# Side-chain substitutions in a minibinder against 8-oxo-dGTP diphosphatase

The binding site on 8-oxo-dGTP diphosphatase from Negativicoccus succinicivorans places nonpolar strand residues beside charged side chains and exposed backbone. A binder has to cover the former while compensating the latter for the water it displaces.

Target sequence: MQRKQPRQRTMGMSVKAIIWHRGRILILQKNDRPGRHPWEFPGGGLEFGEDFAAALRREVREETGLAVEILGPVGLWNFRRHLGRPLTGVMFICRADTEEVTLSFEHLAYRWVRPEELAEYPLHASLRKALAQIRPAQLAQAAKLAQQLVGENK

Starting binder, 88 residues: FEDAIRAFEEAGANSDDFYNFRANYFIYRGIPNIDDPEDRQDQFDALDEHLRFNIRRLEREGTERARRLAEASRELLRALRELRRRFQ

All structures and binding changes here come from computational prediction, and none is measured experimentally. The starting design meets the target mainly through its second and third helices. Each round alters the parent, meaning the best design so far. Target residues are labelled as such, and all others belong to the binder.

## Round 1

Tryptophan in place of Arg22, with leucine in place of His50, is predicted to be highly detrimental to binding. In the parent, Arg22 hydrogen-bonds to the backbone of target Pro73, and His50 lies against target Met13, Asp51 and Phe52. The variant cannot be placed reliably, leaving the cause unresolved.

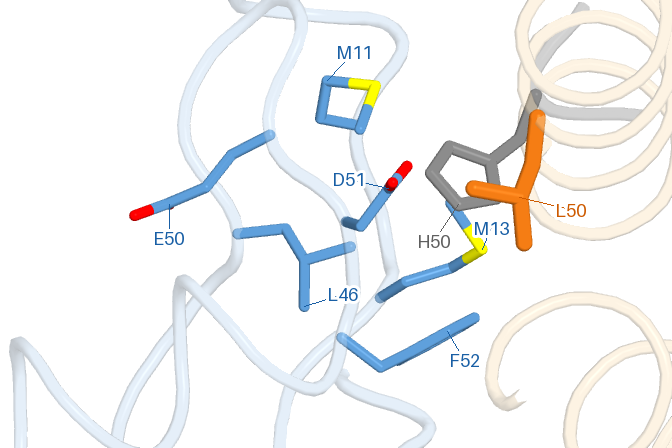
Leucine in place of His50, overlaid on the parent's pose near target Met13, Asp51 and Phe52, with the old side chain gray, the new orange and target residues blue. Each close-up shows one of several predicted models, with close polar atoms joined by dashes; the text follows the consensus of the predictions, so the two can differ.

## Round 2

For the variant with valine in place of Ile27, predicted affinity improves. Isoleucine on helix 2 rests against target Met13, Phe52 and Val90, whereas valine only grazes the patch. A shorter nonpolar side chain may fit more easily here. This variant becomes the parent.

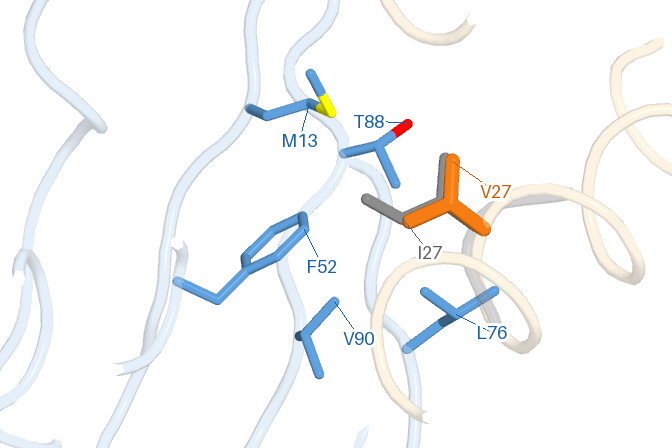
Valine in place of Ile27, near target Met13, Phe52 and Val90.

## Round 3

With glutamine in place of Gly12, leucine in place of Phe26 and phenylalanine in place of Asp42, modelled affinity rises. Phe42 on helix 3 lies against target Arg85 and Pro86, where aspartate made little contact. Leu26 keeps target Pro73 but loses target Val74 and Leu76, and loop residue Gln12 has no lasting contact. The new aromatic packing may help, though its effect is not isolated. All three substitutions carry forward.

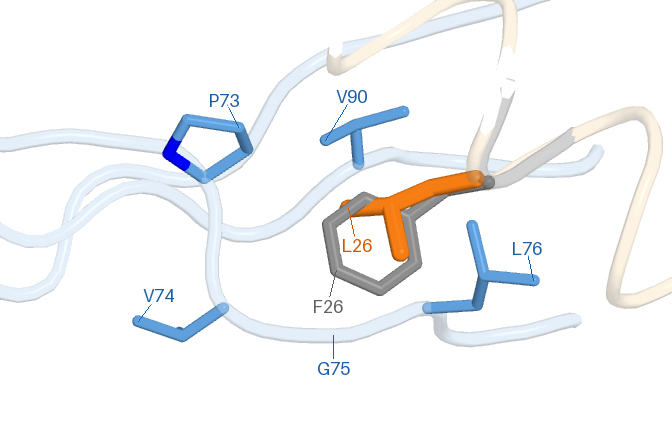
Leucine in place of Phe26, near target Pro73, Val74 and Leu76.

## Round 4

Methionine in place of Gln43, with phenylalanine in place of His50, is computed to be strongly detrimental. These helix 3 positions lose hydrogen bonds to target Thr88 and Asp51, respectively. Phe50 adds contact with target Leu46 and Phe52, which apparently fails to compensate in this combination.

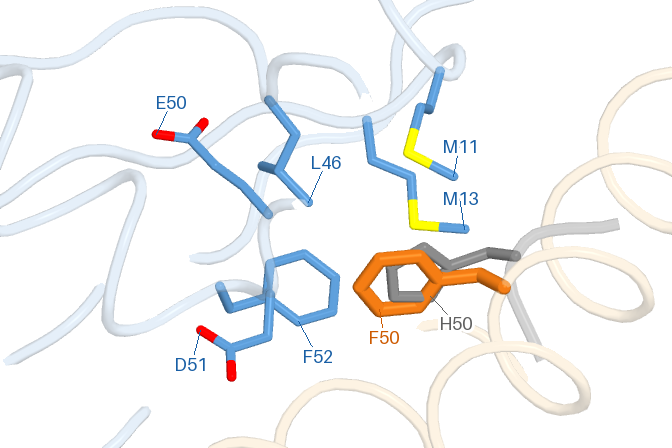
Phenylalanine in place of His50, near target Leu46, Asp51 and Phe52.

## Round 5

For the variant with glycine in place of Glu9, glutamate in place of Asp48 and phenylalanine in place of His50, predicted affinity declines. Positions 9 and 48 have no stable target contact, though glycine could weaken helix 1. Target Asp51 loses its histidine hydrogen bond and now lies near the binder's like-charged Asp17, which may also be costly.

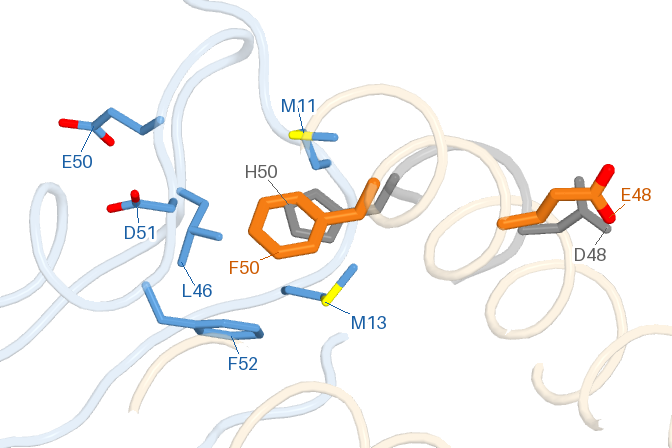
Phenylalanine in place of His50 and glutamate in place of Asp48, with target Met13 and Asp51.

## Round 6

With valine in place of Arg22, computed affinity holds steady. Valine keeps contact with target Pro73 and, as the binder shifts, reaches target Ala142 and Ala146. Phe18 and Phe21 also gain contacts, but the added packing brings no evident advantage, and the parent is retained.

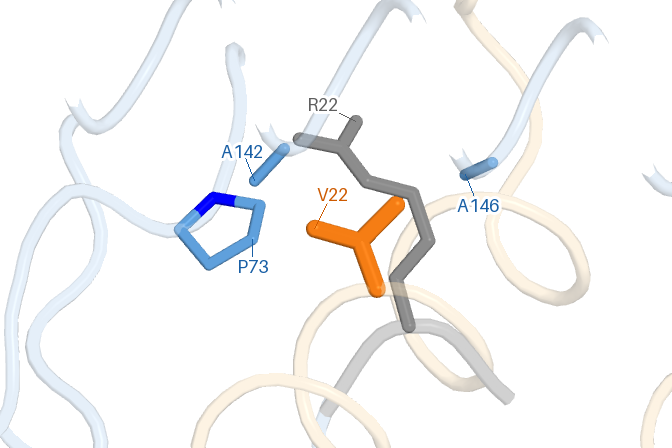
Valine in place of Arg22, near target Pro73, Ala142 and Ala146.

## Round 7

Methionine in place of Gln43, with aspartate in place of Glu71, is predicted to be neutral. Methionine still touches target Thr88 without hydrogen-bonding to it, and position 71 on helix 4 has no lasting contact. That hydrogen bond seems dispensable, at least while His50 remains. Neither substitution is kept.

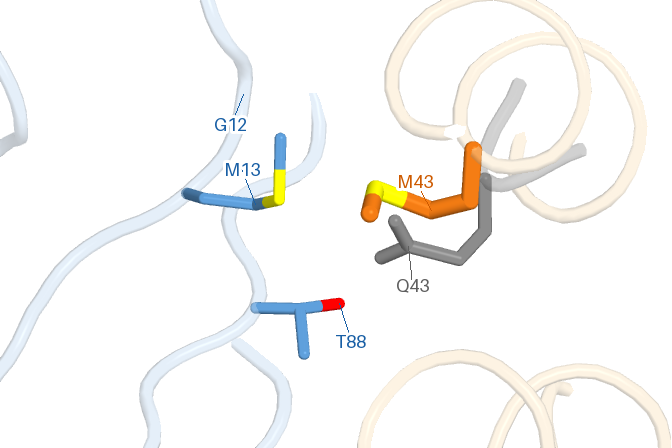
Methionine in place of Gln43, near target Gly12, Met13 and Thr88.

## Round 8

For the variant with lysine in place of Leu47 and aspartate in place of Glu49, modelled affinity is essentially unchanged. Lysine largely gives up leucine's contact with target Met13, while aspartate preserves the negative charge and the salt bridge to target Arg9. New backbone hydrogen bonds elsewhere may offset the lost packing. The parent stands.

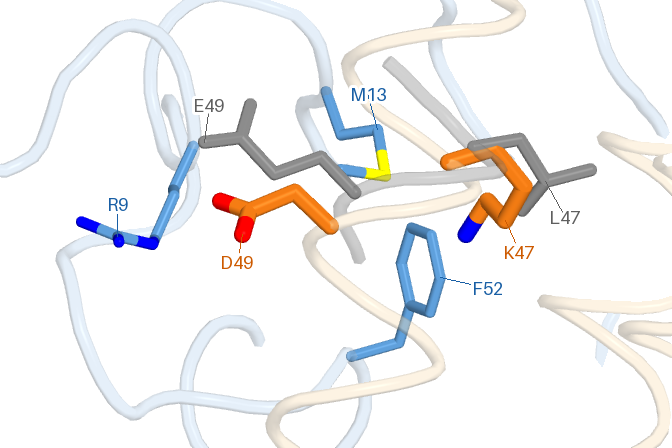
Lysine in place of Leu47 and aspartate in place of Glu49, near target Arg9, Met13 and Phe52.

## Round 9

With phenylalanine in place of both Tyr19 and His50, and methionine in place of Gln43, predicted affinity falls. Phe19 preserves the ring's contacts along target Ile70 to Pro73. As in round 4, the hydrogen bonds from positions 43 and 50 disappear together, a plausible shared cause.

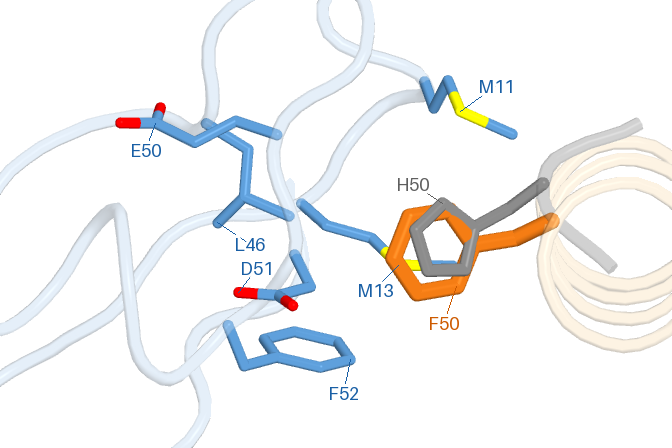
Phenylalanine in place of His50, near target Met11, Met13 and Asp51.

## Round 10

Tryptophan in place of Asp16, aspartate in place of Tyr19 and phenylalanine in place of Asp39 are together predicted to be severely detrimental. They remove the parent's salt bridges to target Arg57 and Arg80 and put a charge where a ring covered target Ile70 to Pro73. Any of these could matter, and no dependable bound arrangement emerges to distinguish them.

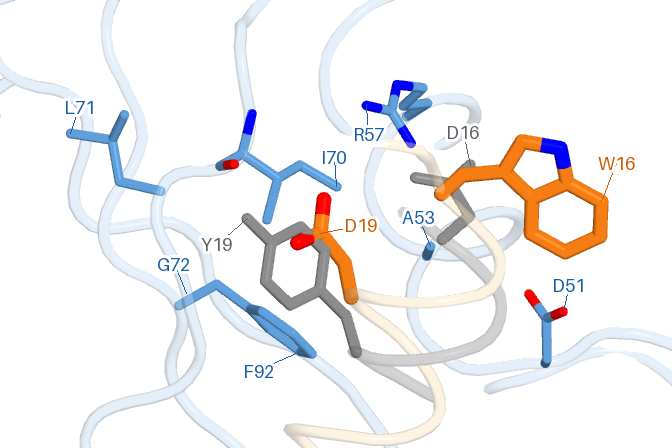
Aspartate in place of Tyr19 and tryptophan in place of Asp16, with target Arg57, Ile70 and Leu71.

## Round 11

For the variant with phenylalanine in place of Tyr19 and alanine in place of Asn24, computed affinity improves. Phe19 covers the same target residues without the hydroxyl. Ala24 only brushes target Phe52, where asparagine rested, and Val27 now settles against that residue. Less polar surface may suit this region, although the two effects are not separated. Both substitutions enter the parent.

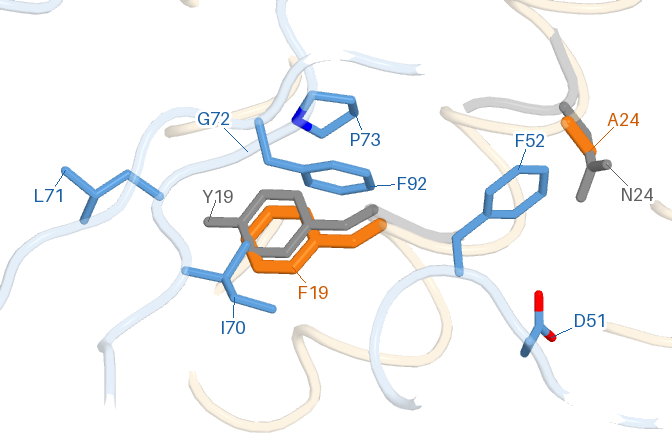
Phenylalanine in place of Tyr19 and alanine in place of Asn24, near target Phe52, Leu71 and Pro73.

## Round 12

With threonine in place of Asn14, expected affinity holds steady. Neither side chain at this loop position engages the target consistently, and Asn14 stays.

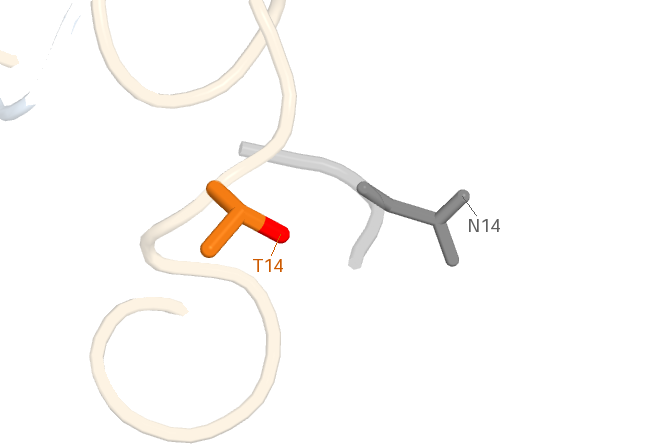
Threonine in place of Asn14, with the parent overlaid on the new pose and no target residue close enough to draw.

## Round 13

Tyrosine in place of Phe19, with asparagine in place of Asp39, is modelled as neutral for binding. The ring still spans target Ile70 to Pro73, and asparagine still meets target Pro86. This suggests that neither the hydroxyl nor the charge matters much here, unless their effects cancel. The parent is unchanged.

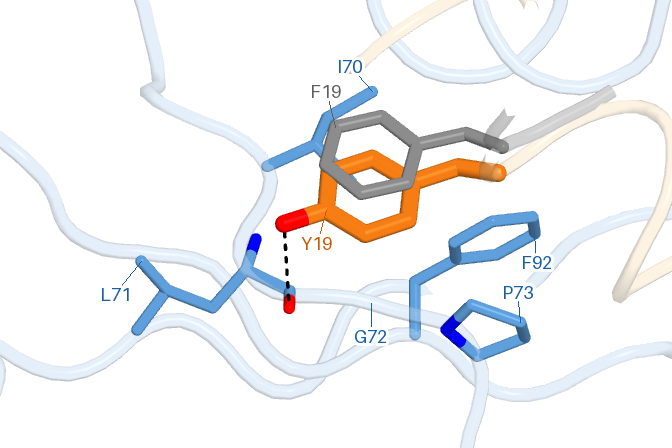
Tyrosine in place of Phe19, near target Ile70 to Pro73.

## Round 14

For the variant with tyrosine in place of Glu38 and phenylalanine in place of His50, predicted affinity stays level. Tyr38 makes a new contact with target Arg80, and Phe50 extends to target Met11 and Leu46. Positions 50 and 54 both lose hydrogen bonds to target Asp51, possibly balancing those gains. Neither substitution is adopted.

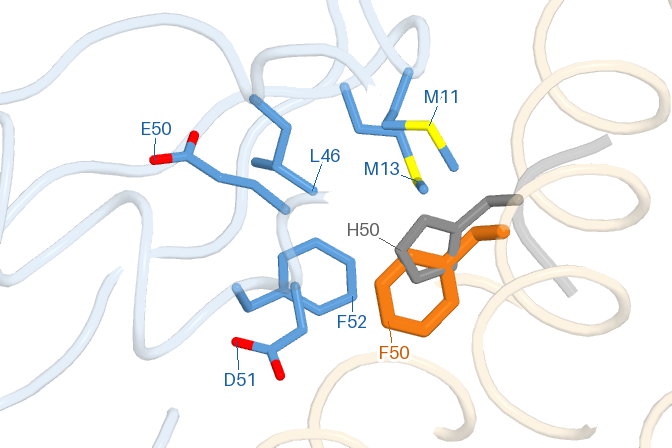
Phenylalanine in place of His50, near target Met11, Leu46 and Asp51.

## Round 15

With phenylalanine in place of His50 as the only substitution, computed affinity holds steady. The ring trades the hydrogen bond to target Asp51 for contact with target Leu46, apparently an even exchange. The losses in rounds 4, 5 and 9 therefore probably depend on the accompanying substitutions or the earlier parent. His50 stays.

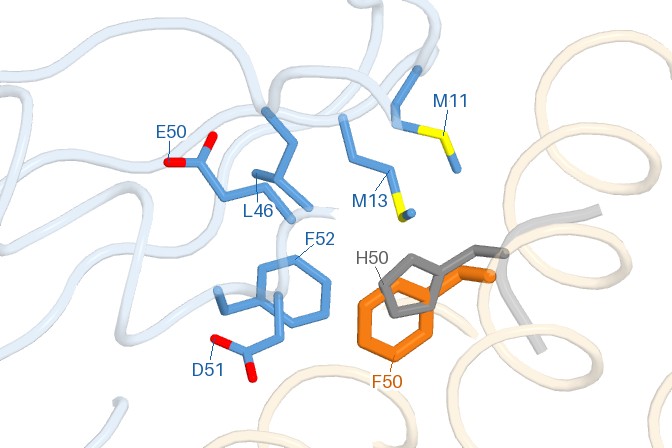
Phenylalanine in place of His50, near target Met13, Leu46 and Asp51.

## Round 16

Proline in place of Asp16, alanine in place of Phe19 and arginine in place of Gln43 are together predicted to be highly detrimental. Proline forfeits the salt bridge to target Arg57, and alanine is too short to cover target Ile70 to Pro73. His50 and Asn54 also lose their hydrogen bonds to target Asp51. Arg43 hydrogen-bonds to target Asn78 and Thr88, seemingly too little compensation.

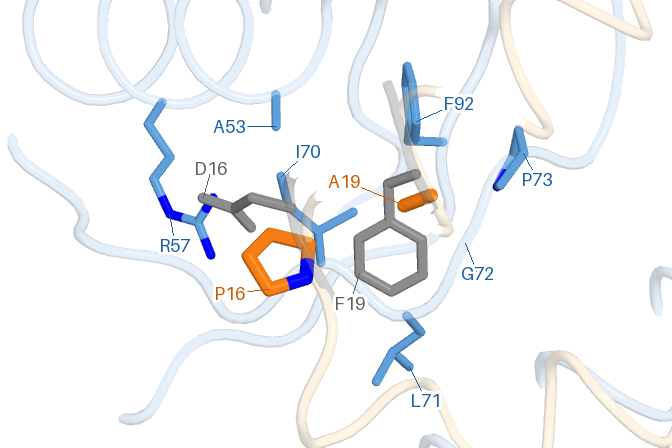
Alanine in place of Phe19 and proline in place of Asp16, near target Arg57, Leu71 and Pro73.

## Round 17

For the variant with histidine in place of Val27, modelled affinity declines. Histidine keeps target Thr88 but exchanges target Phe52 for target Met13. Isoleucine also reaches that methionine and fares worse than valine, suggesting that extra bulk is unwelcome, perhaps compounded here by polarity.

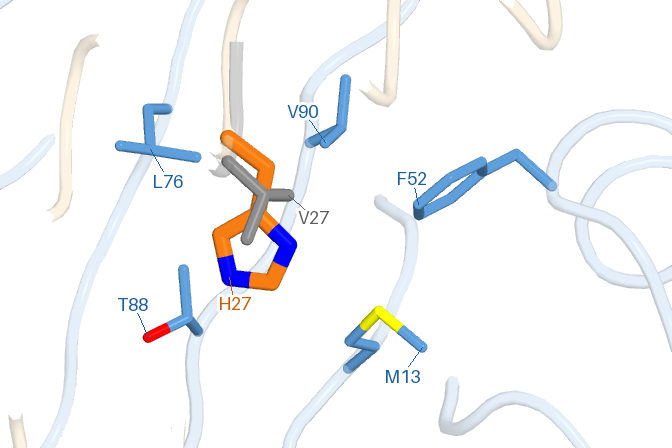
Histidine in place of Val27, near target Met13, Phe52 and Thr88.

## Round 18

With aspartate in place of Glu38, predicted affinity remains about the same. The charge is conserved, and neither residue maintains a target contact. The parent is retained.

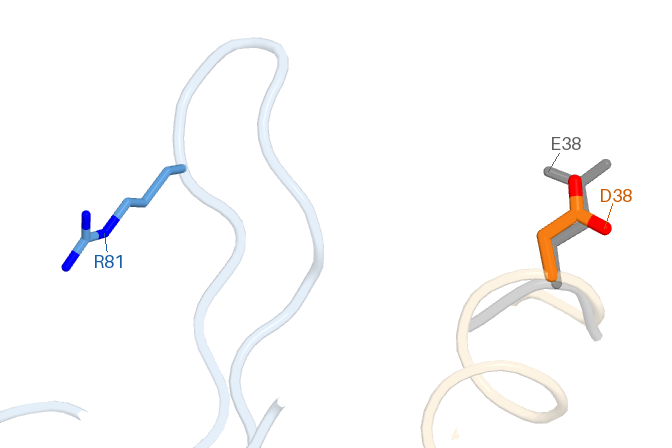
Aspartate in place of Glu38, near target Arg81.

## The resulting design and the target's preferences

The best design comes from round 11 and is predicted to bind far better than the start. It carries Gln12, Phe19, Ala24, Leu26, Val27 and Phe42, and its interface is modelled with confidence.

Final binder: FEDAIRAFEEAQANSDDFFNFRAAYLVYRGIPNIDDPEDRQFQFDALDEHLRFNIRRLEREGTERARRLAEASRELLRALRELRRRFQ

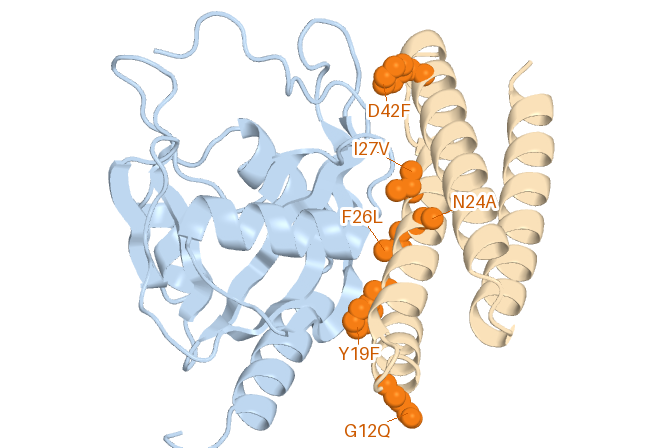
The final complex, with the target pale blue, the binder pale orange and side chains that differ from the start as orange spheres.

The predictions favor a nonpolar face on helix 2: an aromatic ring at position 19 over target Ile70 to Pro73, Leu26 against target Pro73 and Leu76, and compact residues at 23, 24 and 27 around target Phe52. Further rings extend the interface, with Phe8 against target Leu71, Leu145 and Leu149, Phe42 against target Met11, Gly12, Arg85 and Pro86, and Phe53 against target Gly49.

The favored design also supplies polar partners. Asp16 pairs with target Arg57, while Asn20, His50, Asn54 and the binder's own Arg57 surround target Asp51. Positions 8, 20, 23, 53, 54 and 57 are never varied, so their roles rest on modelled contacts alone.

The predictions tolerate valine at 22 and, in this final design, phenylalanine at 50. They disfavor larger side chains at 27, combinations that remove the hydrogen bonds at both 43 and 50, and combinations that sacrifice both the acid at 16 and the aromatic ring at 19.